Scientist: What surface of the target does the binder cover?

Colleague: The target is the large ribosomal subunit protein mL53 from Taphrinales. The binder, a nanobody, covers a helix bearing both basic and hydrophobic side chains, along with a neighboring loop and strands. The structures and outcomes here all come from prediction, with no binding measurements behind them.

Scientist: The target sequence is: MLLTKYLSAVSASFSPFARSSKSARLFLTLLVKETARQANPTKITTQLLPLQRFIQGSPPVASGLLKVTYKDGKVMELDCSGKPINSVVEMVNTHSKTLQLKEQTS

The starting nanobody is: QVQLVESGGGLVQAGGSLRLSCAASGSISGVAMLGWYRQAPGKQRELVAAILVTGETEYADSVKGRFTLSRDNAKNTVYLQMNSLKPEDTAVYYCNVETLRDYWGQGTQVTVSS

This is the structural model for those sequences.
């Protein structure tokens, strides 16, 4: 399902204490599983954040950010907060499928 | 379905130690998060310690340096070593396994007397 072949790096930033970061945590399980099968695995970096609380006058901070770098150099930043895992996978796969098609037609 | 059974709770003097165990009925490798939560009387359940699929662990500030989370994938068991216990640590402790579904145990009571 997740196409990891065309990813060079993924950075995930979240707090384990935030339920809204669940899709980011689930995405990491898919990424770890698929990259273990690759000859040139995607680099995985995590940044664990403290649980943010609303402070009067402060803007809310996203609690499930993925930074995805593709092998062609494209960088995508996704706010996964509150998104289902399947939606996150589809968003990441969109550019990977474009690269896959180019590889097949080269 | 995953069933979780906690054990190792009990009554202990302040400054003492306990080791909680959580036995899972299925594999815990590759799950999104393994954790221990606790709920004291009159309080909401709070995450105490978690281990991610990457192997990284994180602790609530109130327990850092005193509690250690570990796992044994061959035994499908998660452990929480609790040292330097305080009366404030008194709570029911729950094991959690995070996948698409969250799985919870029924909890084990920890009581720390002064």
């Amino acid at each position: 399902m997740l196409l990891t072949k065309y990813l060079s790096a993924v950075s995930a930033s979240f707090s384990p204490f935030a339920r809204s970061s669940k899709s980011a945590r689930l995405f990491l399980t898919l990424l770890v599983k698929e990259t273990a099968r690759q000859a040139n695995p995607t680099k995985i970096t995590t940044q664990l954040l403290p649980l943010q609380r609303f402070i009067q006058g402060s803007p809310p901070v996203a609690s499930g950010l993925l930074k995805v770098t593709y092998k062609d150099g494209k960088v995508m930043e996704l706010d996964c907060s509150g998104k289902p895992i399947n939606s996150v996978v589809e968003m990441v796969n969109t550019h990977s499928k474009t690269l896959q098609l180019k590889e097949q037609t080269s | 379905q995953v069933q979780l059974v906690e054990s190792g709770g009990g009554l202990v003097q302040a400054g003492g130690s306990l080791r909680l165990s959580c036995a899972a009925s299925g594999s815990i490798s590759g799950v999104a998060m393994l954790g221990w939560y606790r709920q004291a009387p009159g309080k909401q359940r709070e995450l105490v310690a978690a281990i991610l699929v990457t192997g990284e662990t994180e602790y609530a500030d109130s327990v850092k340096g005193r509690f250690t989370l570990s796992r044994d994938n061959a035994k499908n068991t998660v452990y929480l070593q609790m040292n330097s216990l305080k009366p404030e640590d008194t709570a029911v402790y729950y094991c959690n396994v995070e996948t698409l579904r969250d799985y919870w145990g029924q909890g084990t009571q920890v009581t720390v007397s002064s």

I number each chain sequentially, without an antibody numbering scheme. How do they meet?

Colleague: The binder's CDR1 lies against target R25 and L26, and its CDR3 pairs acidic side chains with target K22 and R25. CDR2 and some framework residues cover a hydrophobic patch around target F14, P16, F17 and L48. We compare each candidate with the reference, meaning the best design so far.

Scientist: The first candidate combines G30P, E58H and L100M. Would that be a gain or a loss for predicted binding?

Colleague: A large predicted loss. In the reference, G30 in CDR1 grazes target T29, E58 in CDR2 rests on target P16, and L100 in CDR3 makes a backbone hydrogen bond with target K22. The candidate has no reliable placement on the target, and we cannot tell which edit is responsible.

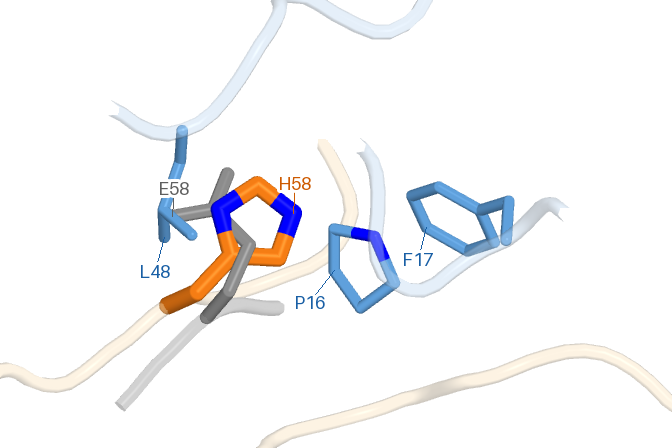
E58H near target P16, F17 and L48, with the old side chain in gray, the new one in orange and target residues in blue. Each close-up shows one of several predicted models, with close polar atoms joined by dashes; the text follows the consensus of the predictions, so the two can differ.

Scientist: Is G30D alone expected to out-bind the reference?

Colleague: No, it is predicted to fall short. Glycine skims target T29, and aspartate only skims T29 and K33, without forming a salt bridge. It may give up glycine's flexibility for little in return.

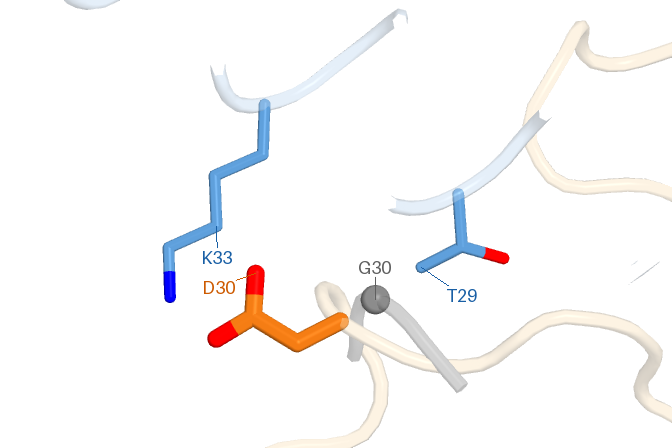
G30D beside target T29 and K33.

Scientist: How would you categorize G30D, M33R and E58P together?

Colleague: Affinity-enhancing, by prediction. This time D30 forms a salt bridge with target K33. In CDR1, M33 lay against target P16 and R25, while R33 hydrogen-bonds to the P16 backbone and still touches R25, despite their like charges. P58 extends the contact with target P16 to F17 and L48, plausibly because a nonpolar ring suits that patch better than glutamate.

Binder V31 also gains a backbone hydrogen bond with target T29, while framework L47 and A60 release target P16 and F17, respectively. Since G30D alone fares worse, the gain seems to need at least one of its companions. All three edits enter the reference.

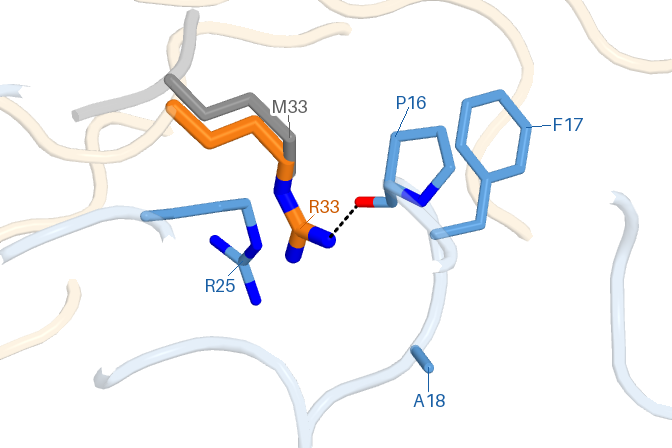
M33R with target P16, F17, A18 and R25.

Scientist: Would A32P count as an affinity-maturing edit in the predictions?

Colleague: No, predicted affinity stays about flat. In CDR1, proline keeps alanine's contacts with target R25 and L26 and adds T29, while binder L100 meets target L26. However, the D30 salt bridge, the V31 hydrogen bond and the contact of P58 with target F17 disappear. These changes may cancel, and A32 stays.

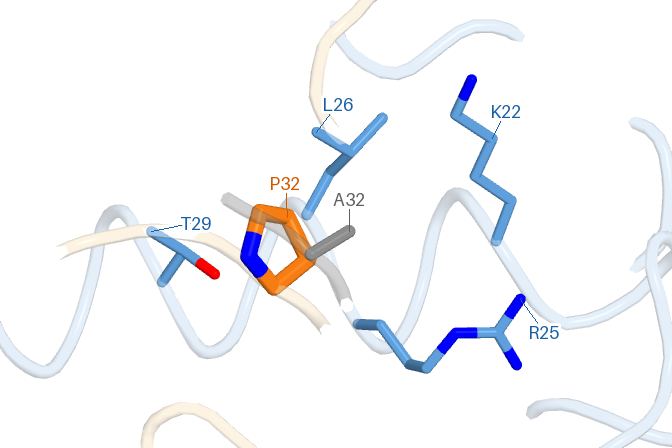
A32P among target K22, R25, L26 and T29.

Scientist: Would S29N be expected to raise or lower binding?

Colleague: Neither, most likely. This CDR1 serine only brushes target T29, and asparagine makes no lasting contact. The position seems too peripheral for this polar swap to matter, so we keep serine.

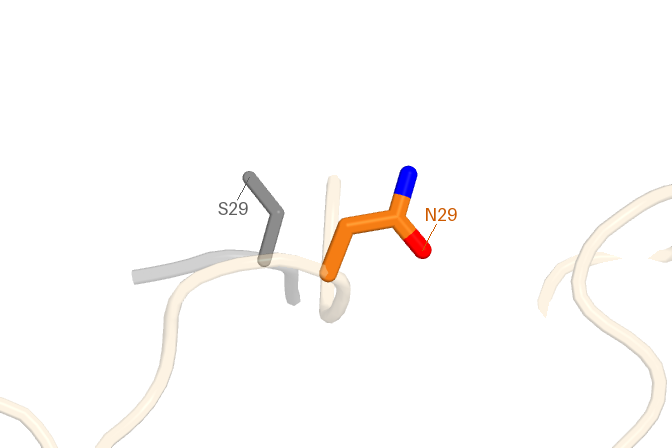
S29N, with no target residue close enough to be drawn.

Scientist: Compare E98Q with the reference. Which is predicted to bind more tightly?

Colleague: The reference, by a wide predicted margin. E98 in CDR3 lies against target K22 and forms a salt bridge with target R25. Glutamine has nearly the same shape but no charge, and the candidate finds no convincing binding position. That suggests the negative charge matters on this basic stretch.

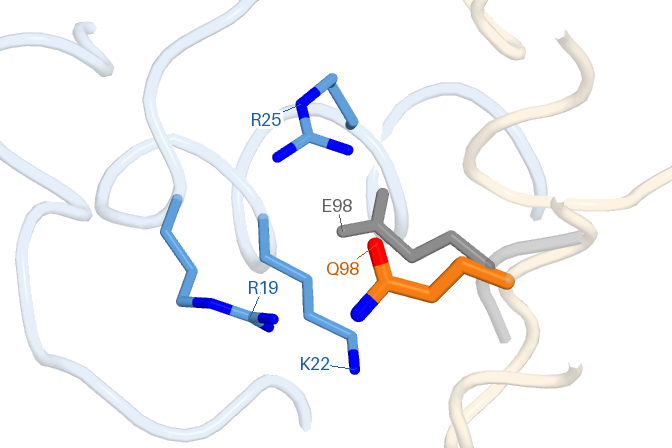
E98Q overlaid on the reference pose, near target R19, K22 and R25.

Scientist: Would T99P be a gain or a loss?

Colleague: A large loss, as modelled. T99 in CDR3 makes a backbone hydrogen bond with target K22, and with proline there is no dependable model of the complex. The loop's shape may rely on threonine, though that is an inference.

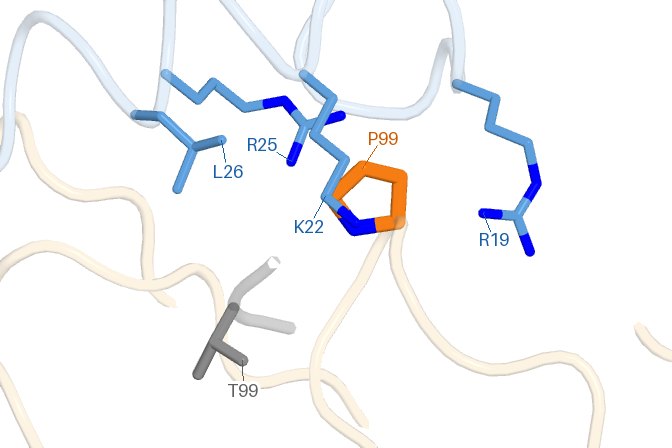
T99P overlaid on the reference pose, near target R19, K22, R25 and L26.

Scientist: Can a candidate with A50L, P58E and L100R be expected to out-bind the reference?

Colleague: No, it is predicted to fall far short. In the reference, A50 in CDR2 just reaches target F17, P58 sits on the hydrophobic patch, and the L100 backbone bonds to target K22. The candidate cannot be placed with confidence. Added bulk at 50, an acid on the patch or a positive charge near K22 could each contribute.

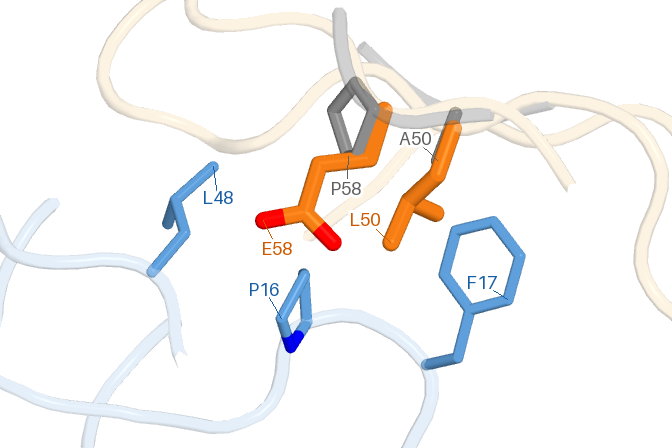
P58E and A50L overlaid on the reference pose, near target P16, F17 and L48.

Scientist: Is V53L modelled as affinity-enhancing, affinity-reducing or neutral?

Colleague: Affinity-enhancing, according to the prediction. In CDR2, valine touches target L28, T29 and V32, whereas leucine keeps L28 and T29, and neighboring T54 settles against target T46. Hydrogen bonds are lost between binder V31 and target T29, binder E56 and target T46, and binder T99 and target K22. The longer side chain may seat better against the helix, but the contacts alone do not explain the gain. V53L joins the reference.

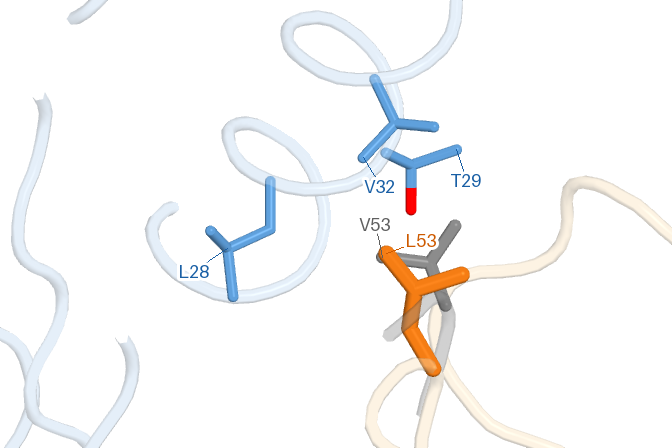
V53L against target L28, T29 and V32.

Scientist: Would P58D be expected to mature affinity?

Colleague: No, it is predicted to erode it. Proline now covers target P16 and F17, and aspartate holds only F17. Binder T54 and E56 also leave target T46 and L48, although D30 and A50 gain packing against target K33 and F17. A charged group probably suits this nonpolar patch poorly, and proline's rigidity may be missed too.

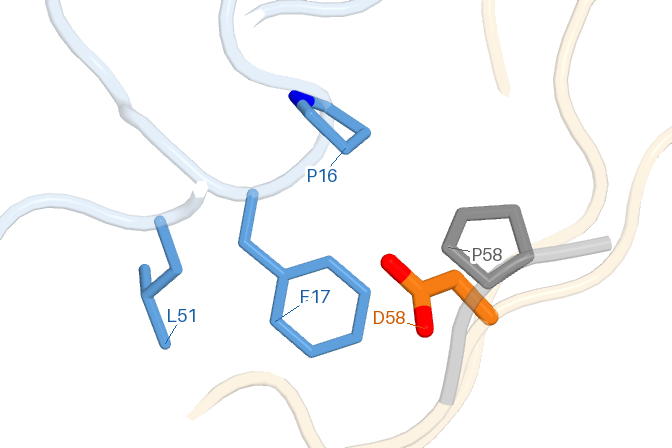
P58D near target P16, F17 and L51.

Scientist: Is T99L predicted to raise or lower binding?

Colleague: It is expected to lower it sharply. In the current reference T99 has only glancing contact with target K22 and L26, yet leucine leaves the binding position unresolved. Those contacts do not account for so large an effect. As with proline, losing threonine may disturb the shape of CDR3.

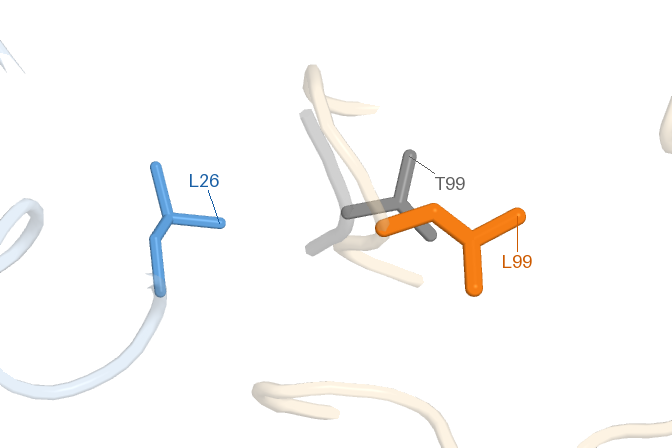
T99L overlaid on the reference pose, near target L26.

Scientist: Which is expected to bind more tightly, the R33Q candidate or the reference?

Colleague: The reference is predicted to. Glutamine keeps the hydrogen bond to the target P16 backbone, packs against P16 and R25, and replaces the like-charge encounter with a hydrogen bond to R25. Binder L52 loses target P16, while L47 gains it and D30 packs against target K33. On paper this looks favorable, so the contacts leave the preference for arginine unexplained.

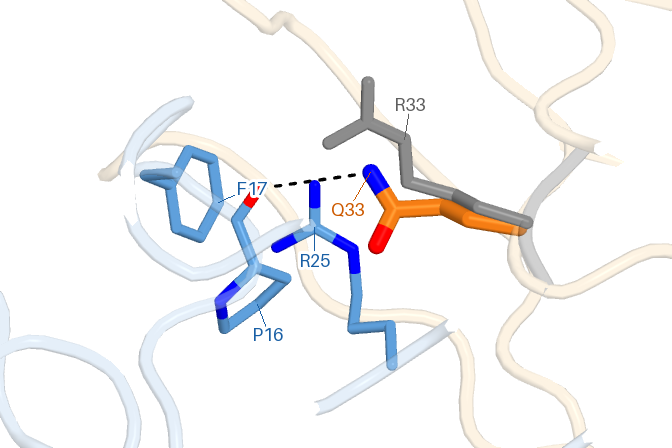
R33Q with target P16, F17 and R25.

Scientist: Is E98L a gain or a loss?

Colleague: A large computed loss, with no trustworthy pose. Leucine might still lie along target K22, but it cannot form glutamate's salt bridge with target R25. Both neutral replacements, polar and hydrophobic, point to a need for the acid.

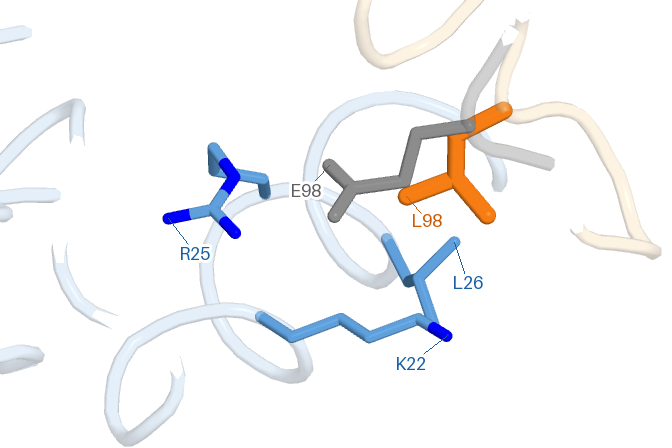
E98L overlaid on the reference pose, near target K22, R25 and L26.

Scientist: Are E56D, T99M and D102T together predicted to out-bind the reference?

Colleague: No, they fall far short in the prediction. In the reference, E56 in CDR2 leans on target L48, T99 skims the helix, and D102 in CDR3 forms a salt bridge with target K22. The candidate has no settled position. Removing that acid and replacing T99 are both plausible causes, but their effects cannot be separated.

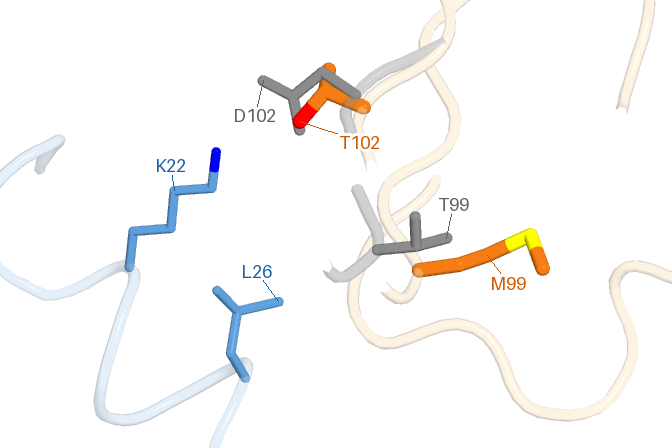
T99M and D102T overlaid on the reference pose, near target K22 and L26.

Scientist: How would you categorize T54I, P58N and E98D?

Colleague: Strongly affinity-reducing, as modelled. In the reference, T54 contacts target T46, P58 covers target P16 and F17, and E98 pairs with target R25. No credible complex emerges for the candidate. Aspartate keeps the charge but may lack the reach, and asparagine puts a polar group on the hydrophobic patch. No single edit can be blamed.

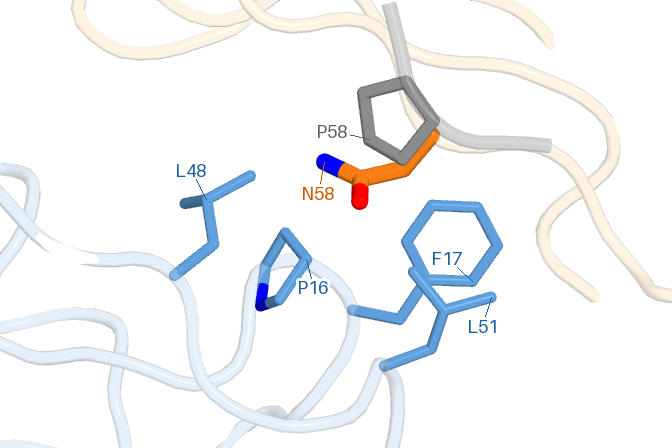
P58N overlaid on the reference pose, near target P16, F17, L48 and L51.

Scientist: Would Y59L be an affinity-maturing edit, as modelled?

Colleague: No, computed affinity is about the same. At this CDR2 position, tyrosine and leucine both make only marginal contact with target F17 and L51, so the aromatic ring seems to add little. The reference keeps Y59.

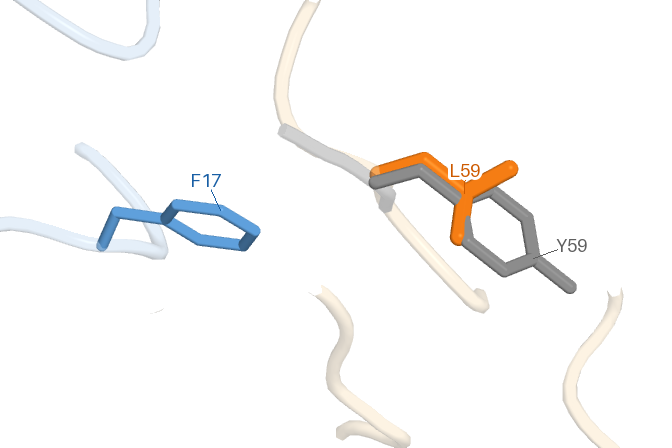
Y59L beside target F17.

Scientist: Would L52Q, E56I and P58F be expected to raise or lower binding?

Colleague: They are predicted to lower it greatly. All three lie in CDR2, where L52 nestles against target F14, P16 and L48, E56 touches L48, and P58 covers P16 and F17. The candidate's placement is uncertain. Glutamine may spoil the hydrophobic packing and phenylalanine may be too bulky, but neither is isolated here.

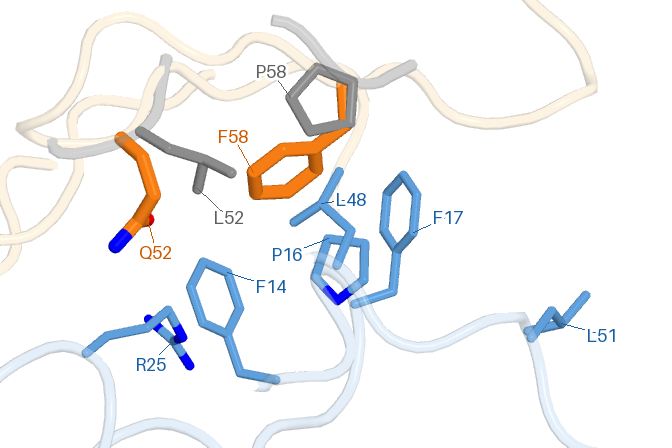
L52Q and P58F near target F14, P16, F17, R25, L48 and L51.

Scientist: Which design comes out best overall?

Colleague: The one carrying G30D, M33R, V53L and E58P. It is predicted to bind far better than the starting nanobody, though its modelled interface is only moderately confident.

Its sequence is: QVQLVESGGGLVQAGGSLRLSCAASGSISDVARLGWYRQAPGKQRELVAAILLTGETPYADSVKGRFTLSRDNAKNTVYLQMNSLKPEDTAVYYCNVETLRDYWGQGTQVTVSS

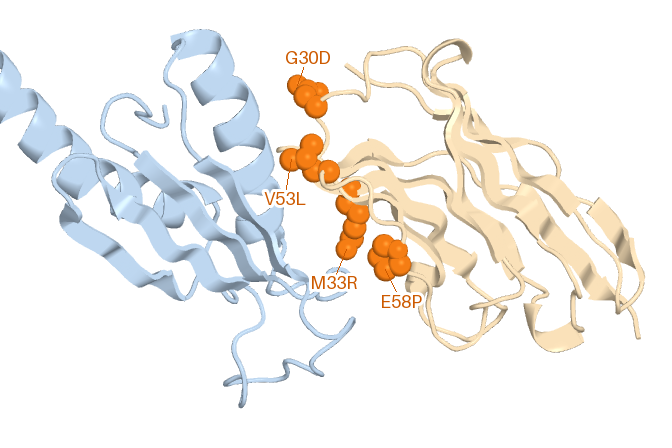
The final complex, with the target in pale blue, the binder in pale orange and side chains that differ from the start as orange spheres.

Scientist: So what does this target want from a binder?

Colleague: The predictions favor acids facing its basic helix, with binder E98 at target R25 and binder D102 at target K22. The evidence is strongest for E98, since D102 changes only in combination. They also favor nonpolar side chains on its hydrophobic surfaces: binder L47, L52 and P58 around target F14, P16, F17 and L48, binder L53 on target L28 and T29, and binder L100 on target L26 and I85.

At binder position 33, arginine is preferred to glutamine, even beside target R25. D30 is supported only alongside R33 and P58, while positions 29, 32 and 59 tolerate the swaps tried. The predictions argue against neutralizing E98, putting an acid at 58 or replacing T99, which seems to matter more than its light contact suggests.